# Fitting a nanobody to a DUF3888 protein

A histidine, sitting just after a pair of leucines, is the landmark of this site on our target, a DUF3888 domain-containing protein from Alkalicoccobacillus gibsonii. The site is built mostly from strands and mixes hydrophobic, polar and charged side chains.

The target sequence: MKRFCLSLFILFVLLTIPNQSNANTTQELLDQKDLYDSFISLLDPYASKEIHKRYPNRSYGLYDVEVKSIQRSVDGEYTFKVTVIYKTYEGPHNPPYGIETLTFMVSVGNVELLHYKHEDVT

The starting nanobody: QVQLQESGGGLVQAGGSLRLSCAVSGSISSLDEVGWYRQAPGKQREFVASIDSDDDTFYRDSVKGRFTISRDNAKNTVYLQMNSLKPEDTAVYYCNAQLNSDGIIVDTTSYWGQGTQVTVSS

Co-folded model of the target and the binder:
């Protein structure tokens, strides 16, 4: 499966064990939601560093972080260009509001910011 | 199909400058991103810089502030201006064009040029 779309990921899993529907439900404990949230959690220290460097008084919630794209840079290598969107605010969800679009190069033992884009929300 | 032709490589002393060009031809209406990778002898090919259809630019940390990527849409050409060159920048530089980078898992149909040698002497 090449996408984090839940339905496409489940199709891949079902192709491996076609005659065991009850076992398939148990094997989907690594569901796309928990994998996605785990990835966002691992990425958070790198995003937090870049956002706070530029906007030290702003916060964001992990519940609405969006992974926009994941692109493998070179076939056969564990190096990925990952674009993630964060929705920022001050204090307890107060204006000013922002959209932070961060693109990282994620590789073995390294996460490097390639691009930072900020947009004001009006 | 898409065809990429690099030019502008050569031999230059450390601290010098070169400008690489990537002429893009063929079915270019679906291109999303054009960029540069490099490969030194005995090393893996690595990302250098890219520019997308919105003119957002992406750079490795090691080249930020020294390299500038740009595009001339009238000529269908992408340029990499390389300033303050170091011996560590010595590599074959490859132009890369990517199609259809929508969705979470990007369909990575891509095209590569033949490469142009950049040699930076100390």
């Amino acid at each position: 499966m090449k996408r984090f779309c839940l339905s496409l990921f489940i199709l891949f899993v079902l192709l491996t064990i076609p005659n065991q529907s009850n076992a398939n439900t148990t094997q989907e404990l690594l569901d796309q939601k928990d994998l996605y949230d785990s990835f966002i959690s691992l990425l958070d220290p790198y995003a937090s560093k870049e956002i706070h460097k530029r906007y030290p008084n702003r916060s964001y919630g992990l519940y609405d972080v969006e992974v926009k794209s994941i692109q493998r840079s070179v076939d056969g290598e564990y190096t990925f260009k990952v674009t993630v969107i964060y929705k920022t605010y001050e204090g307890p969800h107060n204006p000013p509001y922002g959209i932070e679009t961060l693109t990282f190069m994620v590789s073995v033992g390294n996460v490097e910011l390639l691009h930072y884009k900020h947009e004001d929300v009006t | 199909q898409v065809q990429l032709q690099e030019s502008g490589g050569g031999l230059v002393q450390a601290g010098g400058s070169l400008r690489l060009s990537c002429a893009v031809s063929g079915s270019i209406s679906s291109l999303d991103e054009v960029g540069w990778y490099r490969q030194a002898p005995g090393k893996q090919r690595e990302f250098v810089a890219s520019i997308d259809s919105d003119d957002d630019t992406f750079y490795r940390d090691s080249v930020k502030g020294r390299f500038t990527i740009s595009r001339d849409n009238a000529k269908n050409t992408v340029y990499l201006q390389m300033n303050s060159l170091k011996p560590e920048d010595t590599a074959v530089y490859y132009c890369n064009a990517q199609l259809n980078s929508d969705g979470i898992i990007v369909d990575t149909t891509s095209y590569w040029g033949q490469g142009t040698q950049v040699t930076v002497s100390s």

Every structure and every shift in binding here comes from computation, not measurement. Each trial makes substitutions in the baseline, the best design so far, and is compared with it.

At the start, the nanobody's CDR2 loop lies against target L114 and H115, CDR1 reaches target K81, and CDR3 meets target Q71 and F4. Framework residues also join the interface.

## S101G+G103N

What happens when CDR3 gains a glycine at one position and loses one at another? Predicted binding is reduced. Binder S101 has no lasting target contact, and G103 only grazes target K68 and S69, yet the variant cannot be placed with confidence. The contacts don't explain this, although moving a glycine may change which shapes the loop can adopt.

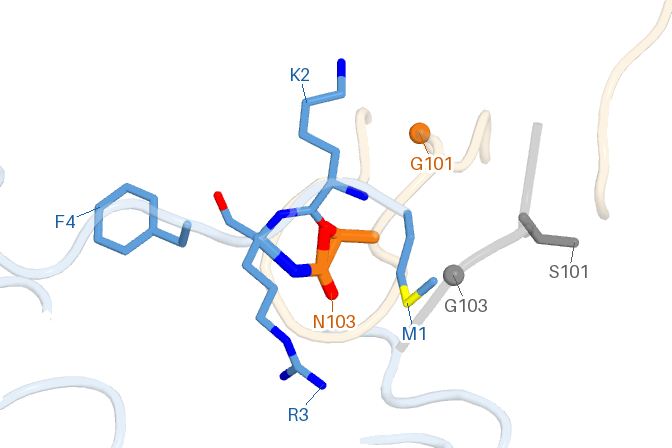
Binder S101G+G103N with target M1, K2, R3 and F4, showing old side chains in gray, new ones in orange and target residues in blue. In every panel, a dashed line is a polar contact in that particular model; the text counts only contacts that most of the models share.

## Q98H

Can histidine stand in for glutamine at CDR3 position 98? The substitution is predicted to be about neutral, so Q98 stays. Both side chains hydrogen bond to target Q71, and the histidine also packs against it. Elsewhere, binder Y59 loses its backbone hydrogen bond with target L114, which may offset the added packing.

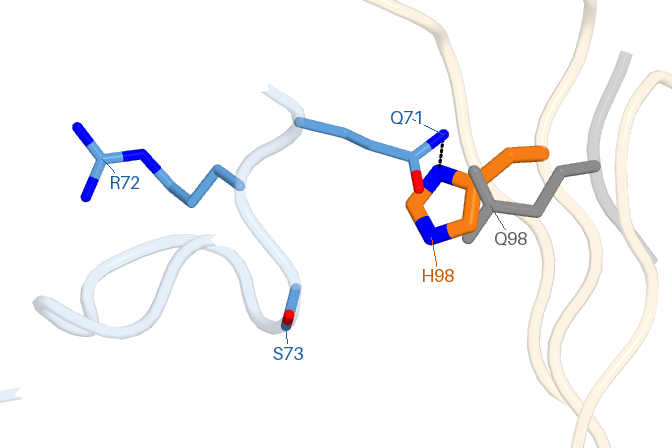
Binder Q98H with target Q71, R72 and S73.

## Q98D+S101D

How does CDR3 fare with aspartates at 98 and 101? Predicted affinity falls. In the baseline, binder Q98 hydrogen bonds to target Q71, while S101 has no regular partner. The variant has no reliable pose. Aspartate is shorter than glutamine and may not reach as well, but the added negative charge at either position could also be responsible.

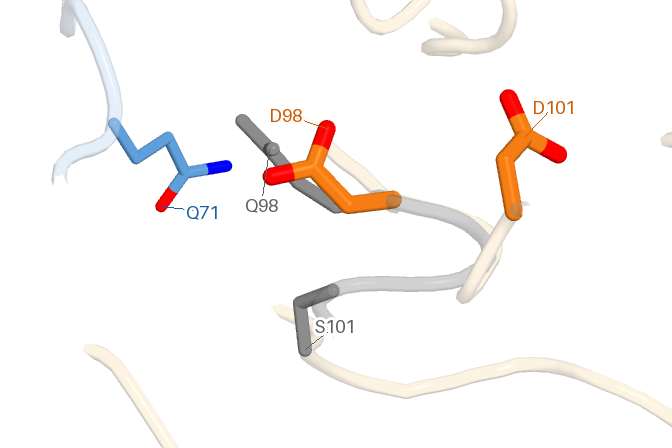
Binder Q98D+S101D laid onto the baseline pose, with target Q71.

## F58T

What does trading a CDR2 phenylalanine for threonine do? It gives a poorer predicted binder. The ring of binder F58 rests against target T103, L114 and H115, and without it the nanobody's placement becomes uncertain. A small, polar threonine probably cannot cover the patch that a broad aromatic ring spans.

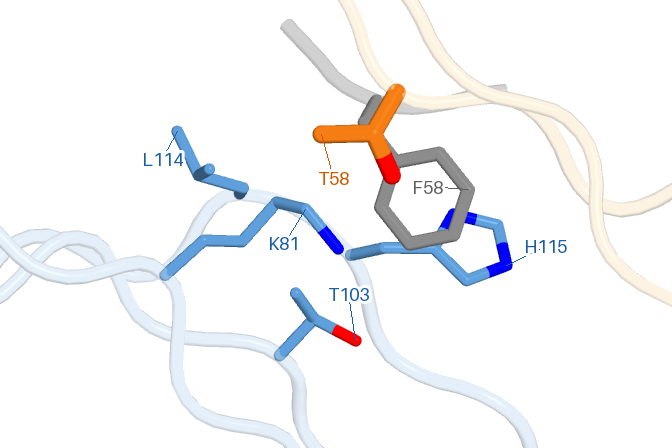
Binder F58T with target K81, T103, L114 and H115.

## S50F+Q98V

What if CDR2 and CDR3 each swap a polar residue for a hydrophobic one? The pair comes out behind in the prediction. Binder S50 only brushes target K81, and Q98 hydrogen bonds to target Q71, which a valine side chain cannot do. Phenylalanine might also crowd the interface, but with no trustworthy pose and both changes made together, the cause stays open.

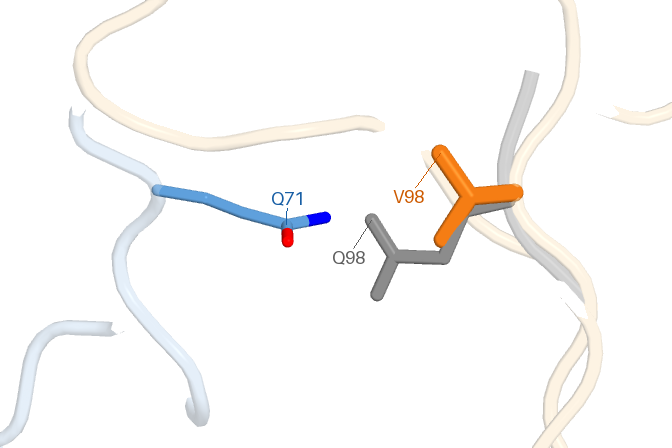
Binder Q98V laid onto the baseline pose, with target Q71.

## G103V+I105T

How does CDR3 respond to valine at 103 and threonine at 105? The combination is predicted to be deleterious. Binder G103 lies at the fringe of target K68 and S69, and I105 packs against target F4. The variant settles into no dependable pose. Valine may restrict the loop, or threonine may offer too little hydrophobic surface.

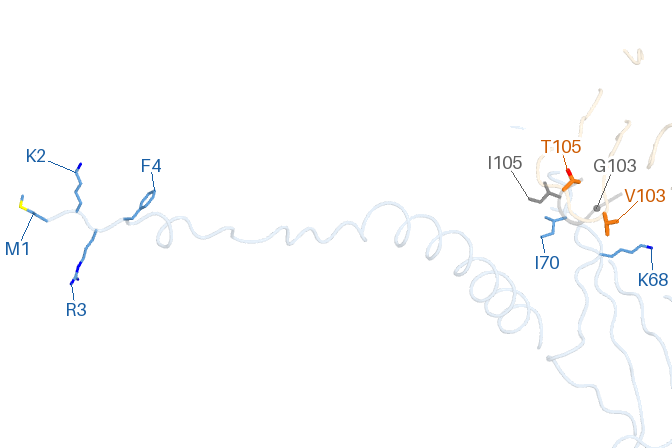
Binder G103V+I105T with target M1, K2, R3, F4, K68 and I70.

## V106A

Does trimming a CDR3 valine to alanine matter? Predicted binding is essentially unchanged, and the baseline keeps V106. Valine and alanine alike only skim target I70 and Q71, so in this pose there seems to be little packing to lose.

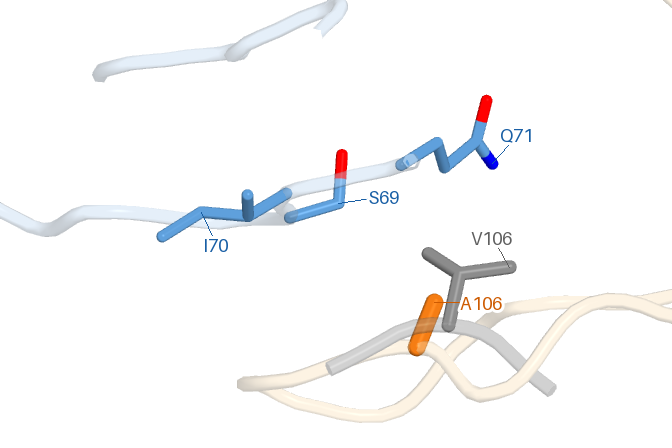
Binder V106A with target S69, I70 and Q71.

## T57L

What comes of putting leucine at CDR2 position 57? Predicted binding is improved, and T57L joins the baseline. Binder T57 makes only glancing contact with target L114 and H115, whereas L57 hydrogen bonds to H115 through its backbone. Leucine's side chain cannot form such a bond, so it may act indirectly, by favoring a loop shape that presents the main chain to the histidine.

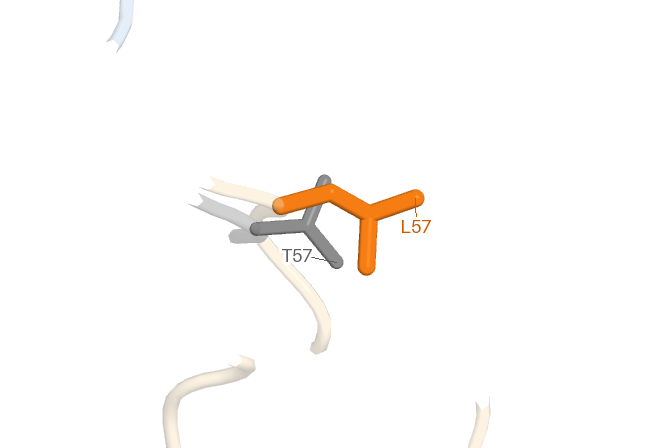
Binder T57L, with no target residue close enough to be drawn.

## E33N+S101Q

What is the effect of amide side chains at CDR1 position 33 and CDR3 position 101? Predicted affinity falls sharply. Binder E33 forms a salt bridge with target K81, while S101 has no stable contact, and the variant cannot be positioned reliably. Losing the charge pair is a plausible cause, since asparagine is neutral, though S101Q may contribute.

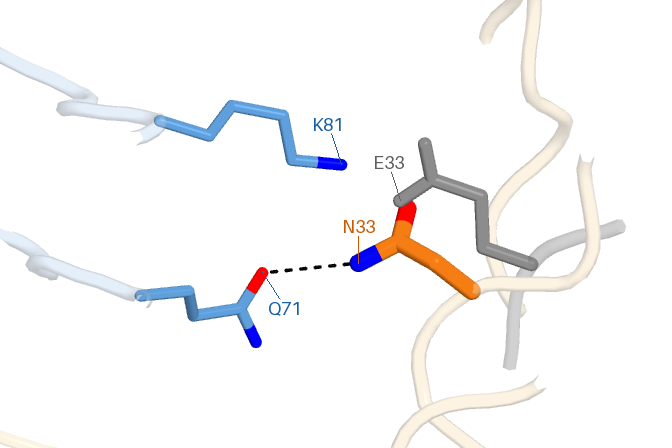
Binder E33N with target Q71 and K81.

## S101G+I104G

How do glycines at 101 and 104 affect CDR3? The variant is a poorer predicted binder. In the current baseline, binder I104 packs against target V67 and shares a backbone hydrogen bond with target I70, while S101 remains unengaged. No convincing pose emerges for the variant. Glycine removes the side chain that does the packing, and a floppier loop may pair less readily with the target's strand.

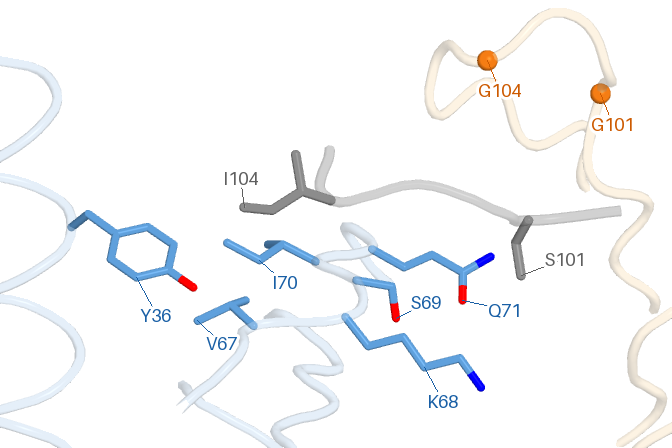
Binder S101G+I104G laid onto the baseline pose, with target Y36, V67, K68, S69, I70 and Q71.

## F58Y+D107S

What if the ring at 58 gains a hydroxyl while CDR3 loses a negative charge? Predicted affinity rises substantially, and both substitutions enter the baseline. Binder Y58 covers target T103, L114 and H115 as F58 does, and neither D107 nor S107 holds a target contact.

The differences appear elsewhere. Binder N100 gains a hydrogen bond to target Q71, and binder I105 and V106 now pack against target I70. Meanwhile, binder Q44 and I104 lose their packing with target E77 and V67, respectively. CDR3 seems to sit better along the strand, but neither substitution can be credited alone.

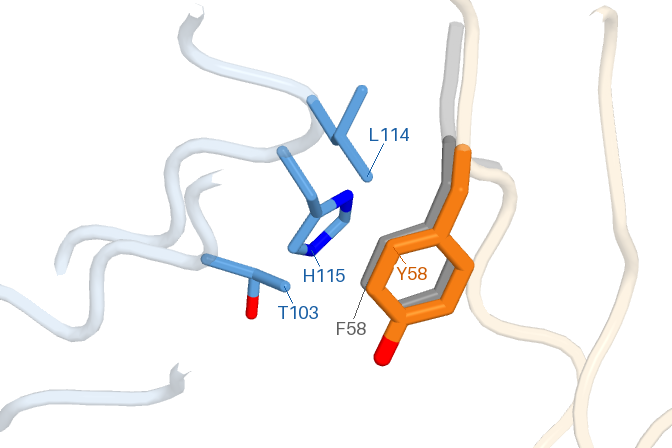
Binder F58Y with target T103, L114 and H115.

## I105Y

How does tyrosine compare with isoleucine at CDR3 position 105? It comes out far behind in the prediction. Binder I105 packs against target I70, but Y105 hardly touches it, and the pose shifts. Binder V106 loses both its packing and its backbone hydrogen bond with target I70, and binder N100 loses its bond to target Q71.

In exchange, binder Q44 packs against target E77 and binder D56 forms a salt bridge with target K117, apparently too little to compensate. The larger ring probably does not fit where isoleucine does.

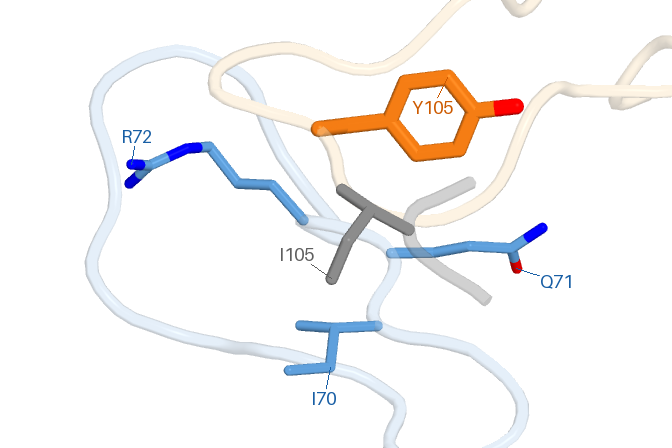
Binder I105Y with target I70, Q71 and R72, the old binder laid onto the new pose.

## L31F+Y59E

What follows from adding a ring in CDR1 and replacing one with glutamate in CDR2? The pair is predicted to be beneficial and is carried forward. Binder position 31 has no consistent target contact before or after. E59 keeps the backbone hydrogen bond that Y59 makes with target L114, an interaction that needs no particular side chain.

Nearby, binder R60 gains packing against target M105 and E112, while binder F47 loses its contact with M105. That rearrangement may help, though it is unclear which substitution drives it.

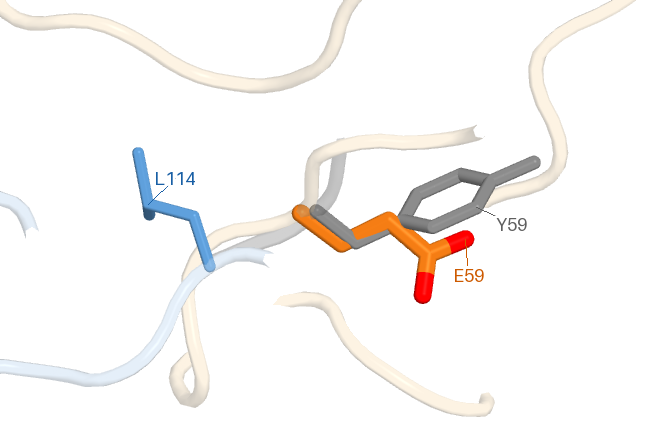
Binder Y59E with target L114.

## D56S+G103L

Does a smaller residue at CDR2 position 56, with a larger one at CDR3 position 103, change anything? Predicted binding stays about level, and neither is kept. Binder D56 packs against target H115, which S56 only grazes. The faint contact of binder G103 with target K68 and S69 fades with leucine. These contacts appear to be peripheral, and glycine is evidently not required at 103.

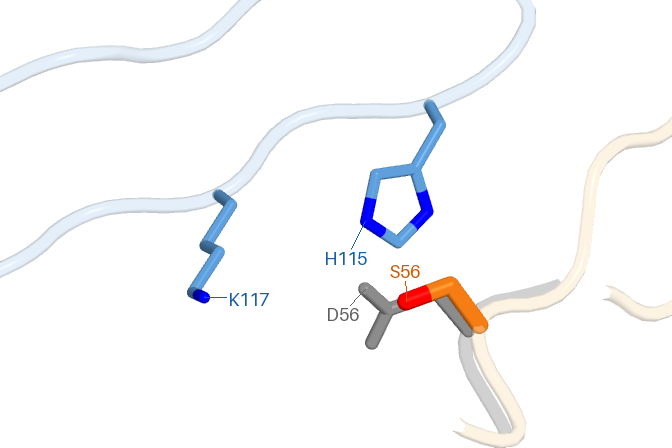
Binder D56S with target H115 and K117.

## Y58T+E59V

How does CDR2 do with threonine and valine side by side? Predicted binding is greatly reduced. In the baseline, binder Y58 lies against target T103, L114 and H115, and E59 pairs with the backbone of L114. The variant's pose is too uncertain to read. The result echoes F58T and suggests that the missing ring matters, although E59V may add to the loss.

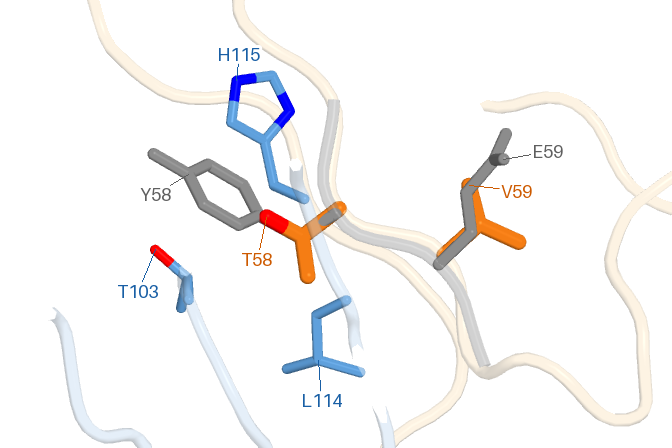
Binder Y58T+E59V laid onto the baseline pose, with target T103, L114 and H115.

## V106W

What does tryptophan do at CDR3 position 106? It makes a much poorer predicted binder. By now, binder V106 packs against target I70 and Q71 and shares a backbone hydrogen bond with I70, whereas W106 scarcely meets I70. Its neighbors let go too: binder I104 loses its backbone bond with target I70, I105 its packing there, and T108 its hydrogen bond to target Q71.

Framework residues Y37 and R45 gain packing against target S73 and V74, respectively. Since alanine is tolerated at 106 in an earlier baseline, the likely problem is bulk prying CDR3 off the strand.

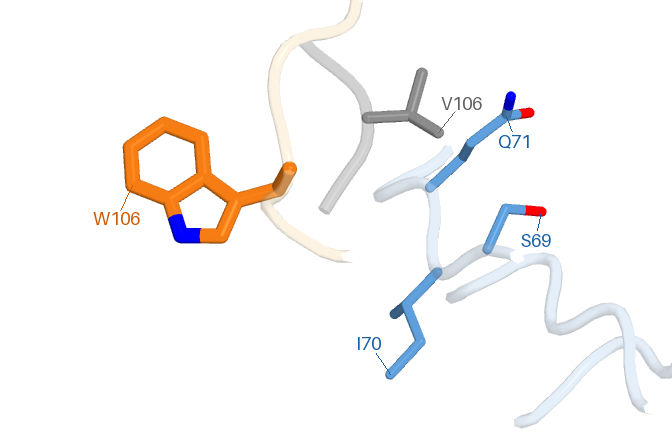
Binder V106W with target S69, I70 and Q71.

## L31F+T57L+F58Y+Y59E+D107S

The best design overall carries these five substitutions. It is a far better predicted binder than the starting nanobody, and its interface is modelled with confidence.

Its sequence: QVQLQESGGGLVQAGGSLRLSCAVSGSISSFDEVGWYRQAPGKQREFVASIDSDDDLYERDSVKGRFTISRDNAKNTVYLQMNSLKPEDTAVYYCNAQLNSDGIIVSTTSYWGQGTQVTVSS

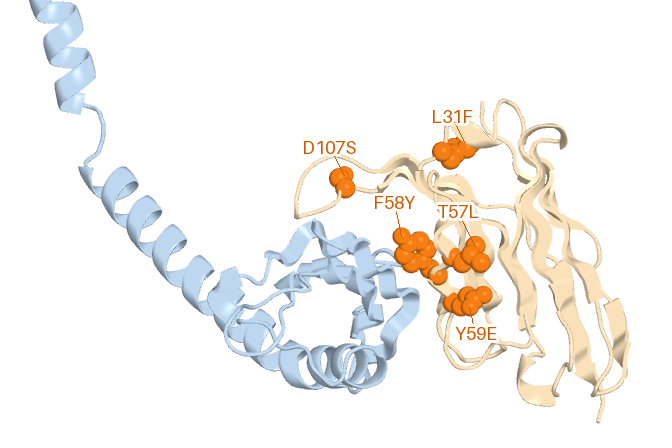
The whole final complex, with the target in pale blue, the binder in pale orange and side chains that differ from the start as orange spheres.

## What this target wants from a binder

The predictions favor a binder that pairs its backbone with the target's strands. In CDR2, binder L57 bonds to target H115 and E59 to target L114, both through the main chain. Between them, position 58 is best served by an aromatic ring covering target T103, L114 and H115.

In CDR3, they favor aliphatic side chains of moderate size at binder positions 104 to 106, lying along target K68, I70 and Q71 with backbone bonds to I70. Target Q71 suits polar partners such as binder Q98 and T108, and histidine also serves at 98. Complementary charges complete the interface, with binder E33 facing target K81 and binder R60 facing target E112, while framework Y37 and F47 cover target V74 and L114.

The predictions argue most clearly against threonine at binder position 58 and bulky aromatics at 105 or 106. Removing the charge at 33, stripping the side chain from 104, or putting aspartate or valine at 98 also looks risky, though that evidence comes only from paired substitutions.